Q: What surface of the target does this nanobody cover? The target is a bacterial carrier domain-containing protein.

Target sequence: MINAEKIIEIISSTGVVKDMSKFDPKKSFSDNGIDSLDSFTVFLAVEEQLGVKFSDEESVKIKSAAEMVDLLNSR

Starting nanobody: QVQLQESGGGLVQAGGSLRLSCAASGSLRDDDIAGWYRQAPGKQRELVAAIRSALFLGYANSVKGRFTISRDNAANTVYLQMNSLKPEDTAVYYCNVIRPLRPGVGDNYWGQGTQVTVSS

Co-folded model of the target and the binder:
Amino acid sequence: MINAEKIIEIISSTGVVKDMSKFDPKKSFSDNGIDSLDSFTVFLAVEEQLGVKFSDEESVKIKSAAEMVDLLNSR
Amino acid sequence: QVQLQESGGGLVQAGGSLRLSCAASGSLRDDDIAGWYRQAPGKQRELVAAIRSALFLGYANSVKGRFTISRDNAANTVYLQMNSLKPEDTAVYYCNVIRPLRPGVGDNYWGQGTQVTVSS
Repeated sequence: MINAEKIIEIISSTGVVKDMSKFDPKKSFSDNGIDSLDSFTVFLAVEEQLGVKFSDEESVKIKSAAEMVDLLNSR
Repeated sequence: QVQLQESGGGLVQAGGSLRLSCAASGSLRDDDIAGWYRQAPGKQRELVAAIRSALFLGYANSVKGRFTISRDNAANTVYLQMNSLKPEDTAVYYCNVIRPLRPGVGDNYWGQGTQVTVSS
């Protein structure tokens, strides 16, 4: 099971979110102020640090950190 | 070893278009990450677009809707189509490829850059 706190820790490590106290994992990356390049960076960081790979279909479907956690745990 | 050579830069009027190409000397792998950076005089180099596949790519907000990154693995080439160019887009544009080897480790390749100048 992938821990949601682990995903949030990885996102924090990328520096794409300026103020993590305002980050809401249930909101979309866009609603958290994360542009497509920043979300691209988050996906790569998660793959690298967890040793997982997102398919193209998964990359399009996942819109939030919460959805990312749910998808990884449903595998 | 991957060597990268950019082409397609030049002088263009505002509102115009340019297409940058980045030819790789070897085969690009599916998990290679290609990107375009730019550096304007007196500014830090910034990433403007990156791609791994047609469905896994991203753009900086300043260029979203105007620039399109793509790659053609058969041609071992990465492209940046730049439309609706603004004087603020004036910079040297660099191609970059990151080749993952293992978690946290990868080879990093850079081109020499191509100048884009957008006149008002």

A: It covers a mostly helical patch where the target's hydrophobic L37, F40, F43 and L44 lie alongside acidic D35, E47, E48 and D56. Numbering is sequential along each chain, not by an antibody scheme. All structures and outcomes here are computed, not measured. Each variant is compared with the parent sequence, the best design up to that point.

Q: Is A34P predicted to let the binder engage the target more strongly?

A: No, less strongly. Neither alanine nor proline at this CDR1 position makes steady contact with the target, so contacts don't explain the loss. Proline may strain the local backbone.

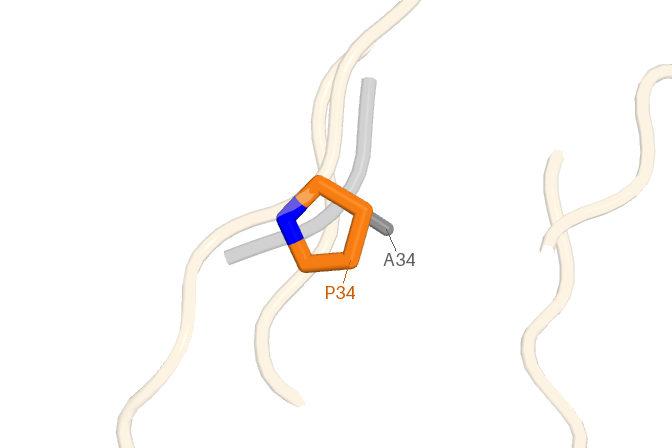
A34P, with no target residue near enough to draw; close-ups show old side chains in gray, new ones in orange and target residues in blue. These views use one predicted model apiece and draw its polar contacts as dashes; the text goes by what most predictions agree on, which may be fewer bonds.

Q: Does R52G sacrifice predicted binding strength?

A: Yes, a great deal. The binder's R52, in CDR2, forms a salt bridge with target E47, though it also lies near the like-charged target K53. Glycine cannot make that bridge, and the variant has no reliable placement on the target.

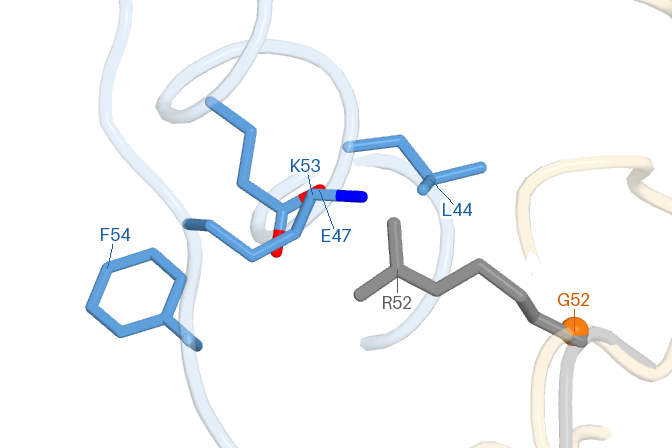
R52G overlaid on the parent's pose, with target L44, E47, K53 and F54.

Q: How does modelled binding shift, if at all, with F56T?

A: It shifts sharply downward. The binder's F56, in CDR2, nestles against target F40, F43, L44 and S59. Small, polar threonine probably cannot cover that largely hydrophobic surface, and no convincing complex emerges.

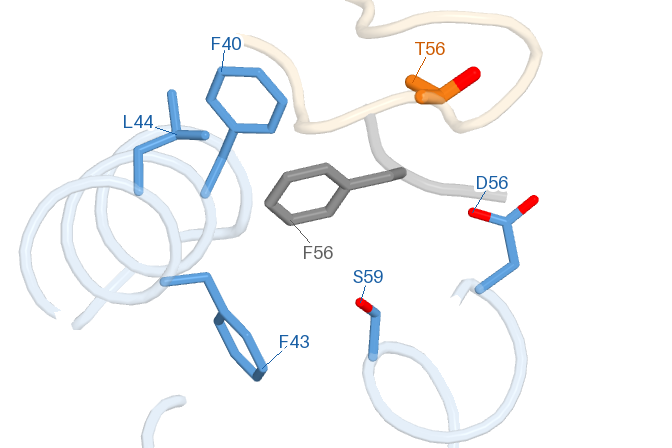
F56T overlaid on the parent's pose, with target F40, F43, L44 and S59.

Q: Is S53P expected to make the binder engage more strongly?

A: No, far less strongly. Serine in this CDR2 position hydrogen-bonds to target D56. Proline has no donor to offer and restricts the backbone, either of which could explain why the binding mode becomes uncertain.

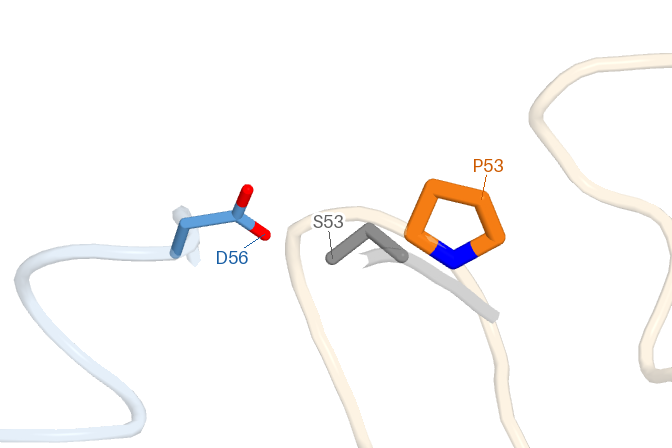
S53P overlaid on the parent's pose, with target D56.

Q: Does R52Q+L55K sacrifice computed binding strength?

A: Yes, heavily, and no dependable pose remains. Glutamine removes the charge that pairs with target E47, while lysine replaces a CDR2 leucine resting against target D56. Either swap, or both, could be responsible.

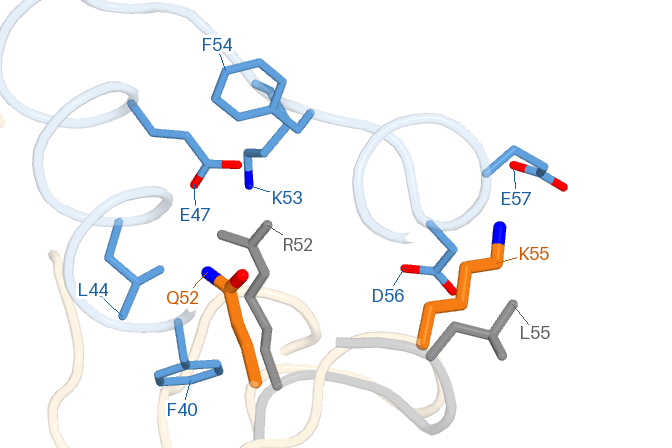
R52Q+L55K overlaid on the parent's pose, with target residues including E47, K53 and D56.

Q: Does predicted binding shift with G104K?

A: It shifts downward. The binder's G104, in CDR3, makes a backbone hydrogen bond to target E48, whereas lysine only grazes that residue despite its opposite charge. Binder R52 also leaves the vicinity of target K53, but any relief is evidently too small. The bond may depend on glycine's flexibility.

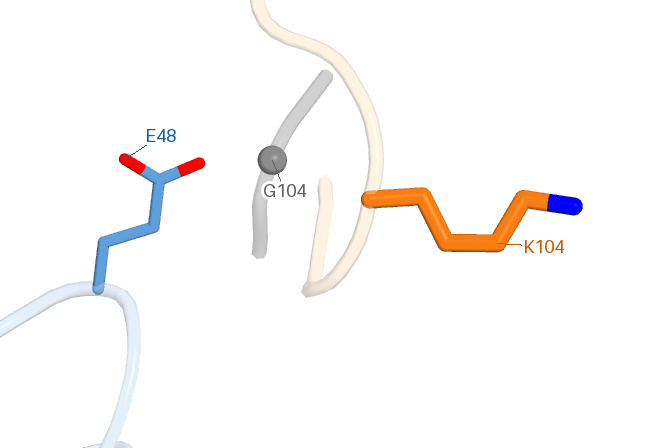
G104K beside target E48.

Q: Will R52Y let the modelled binder engage more strongly?

A: No, far less strongly. Tyrosine offers bulk and a hydroxyl but cannot replace the salt bridge to target E47, and the binder's placement becomes unreliable. This suggests that filling the space is not enough.

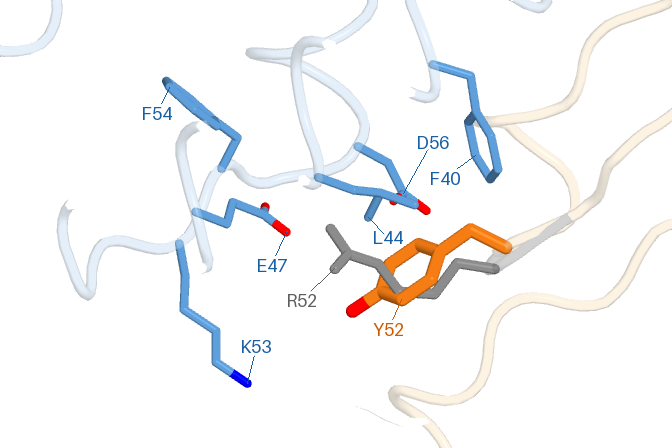
R52Y among target residues including F40, L44, E47 and K53.

Q: Is I51F predicted to sacrifice strength?

A: Yes, by a wide margin, with no trustworthy pose. The binder's I51, in CDR2, only brushes target F40, so its contacts explain little. A larger ring might disturb the packing that supports the loop.

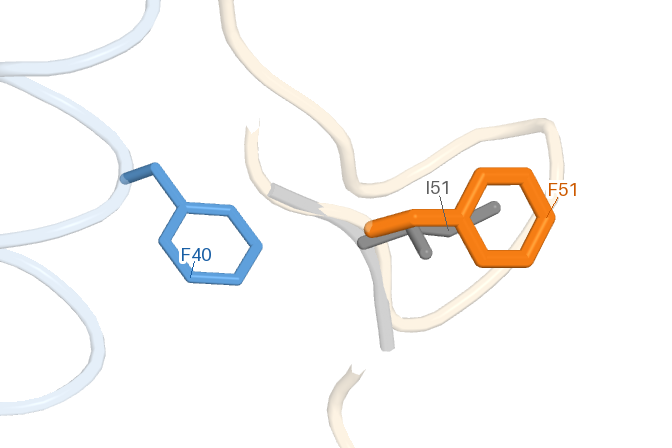
I51F beside target F40.

Q: How does computed binding shift with R52K+Y59Q?

A: It shifts upward, and this variant becomes the parent sequence. Binder K52 keeps the salt bridge to target E47, still lies near target K53, and adds packing against target F40. Binder Q59, also in CDR2, retains tyrosine's backbone hydrogen bonds to target S36 and L37.

Nearby, binder L55 gains a backbone hydrogen bond to target D56 and contact with target V60, while binder F56 now reaches target E47. The loop seems to seat more closely, but neither swap can be credited alone.

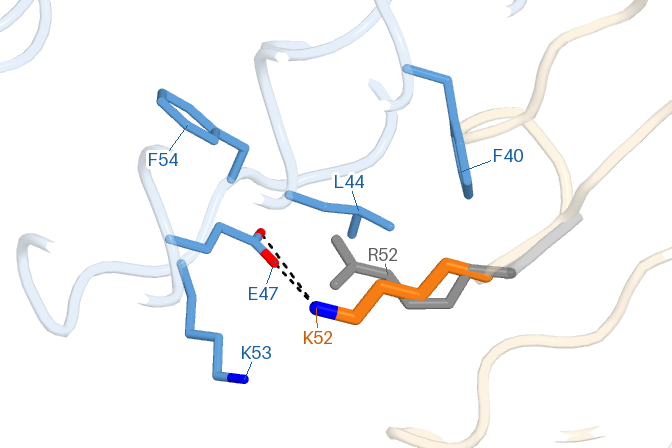
R52K among target F40, L44, E47, K53 and F54.

Q: Is F56V+L57I expected to strengthen engagement?

A: No, it weakens it greatly, leaving no clear binding mode. In the parent sequence, F56 contacts target F40, F43, L44, E47 and S59 and makes a backbone hydrogen bond to target D56. Its neighbor L57 merely skims target S36 and F40. Losing the ring is the likelier cause, given F56T, although the swaps are not separated here.

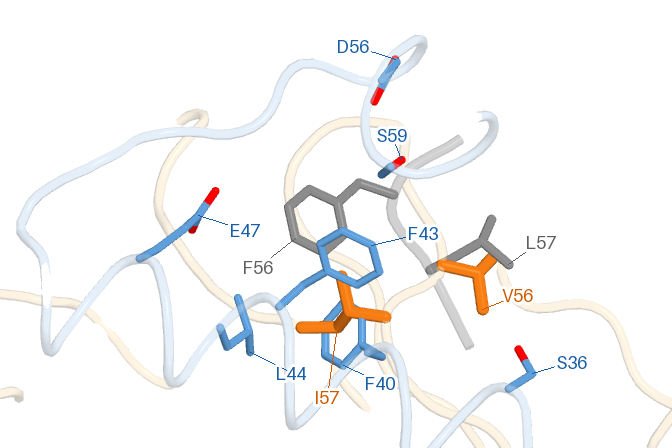
F56V+L57I overlaid on the parent's pose, with target residues including S36, F40, F43 and L44.

Q: Does A54R sacrifice modelled binding strength?

A: No, predicted strength improves, and A54R joins R52K+Y59Q in the parent sequence. Both alanine and arginine at this CDR2 position make only glancing contact with target D56, so no new contact accounts for the gain. A positive charge may suit the acidic surroundings at longer range.

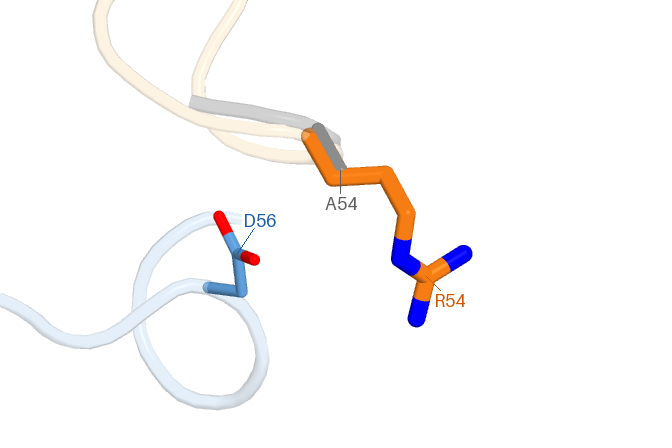
A54R beside target D56.

Q: Which way, if any, does L55N+G58W shift predicted binding?

A: Steeply downward, with no settled pose. Binder L55 lies against target D56 and V60, packing that polar asparagine may not reproduce. Binder G58, also in CDR2, lightly touches target S36, L37 and F40, where tryptophan may not fit. Their separate effects are unknown.

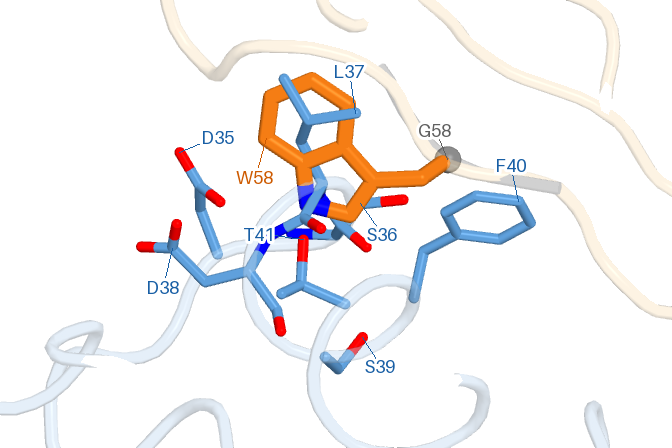
G58W overlaid on the parent's pose, with target D35 through T41.

Q: Will S53N+Q59M give stronger engagement in the predictions?

A: No, far weaker, and the complex becomes uncertain. Binder S53 hydrogen-bonds to target D56, and the longer asparagine may spoil that geometry. Binder Q59 bonds to target S36 and L37 through its backbone, which methionine could in principle also do. That casts suspicion on S53N without isolating it.

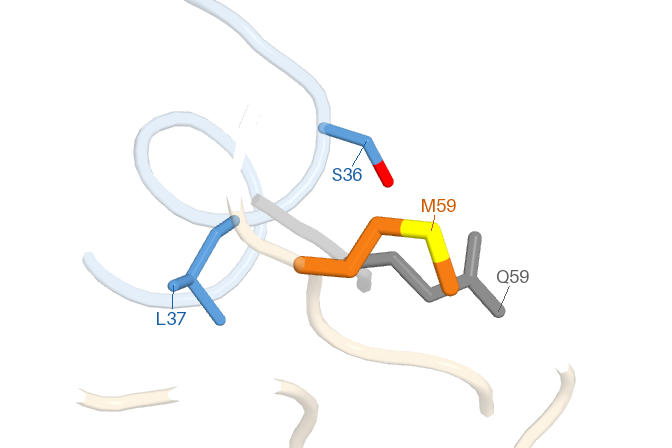
Q59M overlaid on the parent's pose, with target S36 and L37.

Q: Does G58R cost any computed strength?

A: Yes, a lot, and the binder cannot be placed with confidence. Glycine makes only faint contact with target S36, L37 and F40, so its value may lie in its small size or backbone freedom. The tryptophan variant fits that reading too.

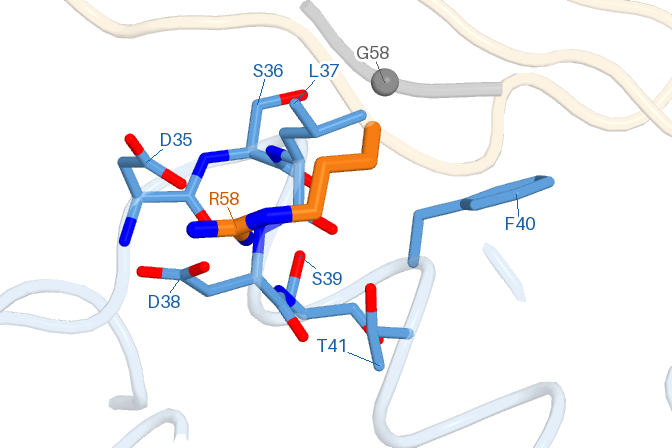
G58R overlaid on the parent's pose, with target D35 through T41.

Q: How is binding expected to shift with L57P+G104T?

A: Far downward, with no credible pose. Binder L57 hardly touches target S36 and F40, but proline could distort CDR2. Threonine could disrupt the backbone bond from binder G104 to target E48, as lysine does. The two effects cannot be told apart.

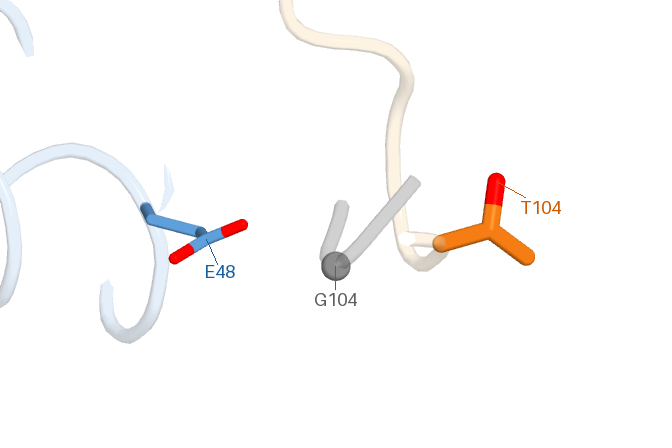
G104T overlaid on the parent's pose, with target E48.

Q: Is L55V predicted to let the binder engage more strongly?

A: No, far less strongly, and its placement is unreliable. Leucine lies against target D56 and V60 and makes a backbone hydrogen bond to that aspartate. Valine is also hydrophobic, but shorter and branched nearer the backbone, so reach and shape probably matter.

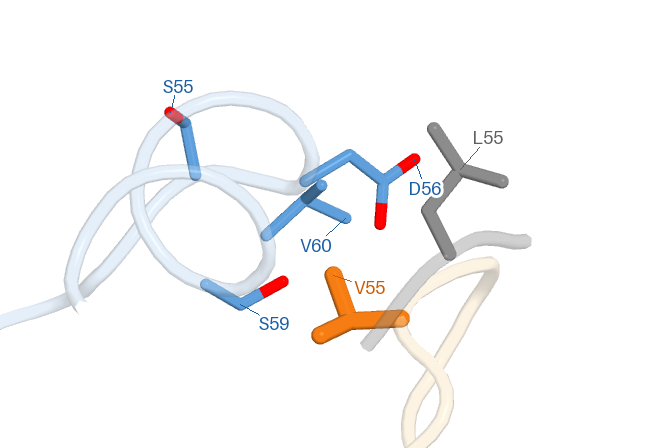
L55V overlaid on the parent's pose, with target S55, D56, S59 and V60.

Q: Which design comes out best overall?

A: The one carrying R52K+A54R+Y59Q. It is predicted to bind far better than the starting nanobody, with a confidently modelled interface.

Final sequence: QVQLQESGGGLVQAGGSLRLSCAASGSLRDDDIAGWYRQAPGKQRELVAAIKSRLFLGQANSVKGRFTISRDNAANTVYLQMNSLKPEDTAVYYCNVIRPLRPGVGDNYWGQGTQVTVSS

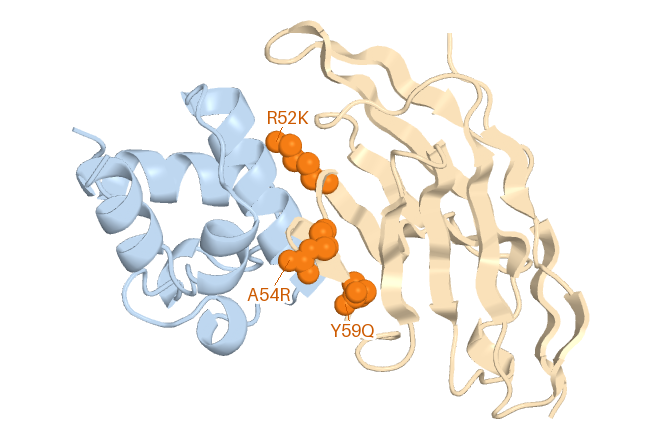
The final complex, with the target pale blue, the binder pale orange and the R52K, A54R and Y59Q side chains as orange spheres.

Q: What does this target want from a binder?

A: The predictions favor a closely fitted CDR2 over the hydrophobic patch. On the binder, that means an aromatic F56 against target F40, F43 and L44, and leucine at 55 reaching target V60. Binder I33, L47 and A50 add hydrophobic contacts, though no variant tests them.

Around that core, they favor a positive side chain at binder position 52 for target E47, serine at 53 for target D56, and arginine over alanine at 54. Binder position 59 holds target S36 and L37 through its backbone, with either tyrosine or glutamine.

They also favor keeping glycine at binder positions 58 and 104, and avoiding a neutral residue at 52, smaller side chains at 55 or 56, a bulky ring at 51, and proline at 34, 53 and possibly 57.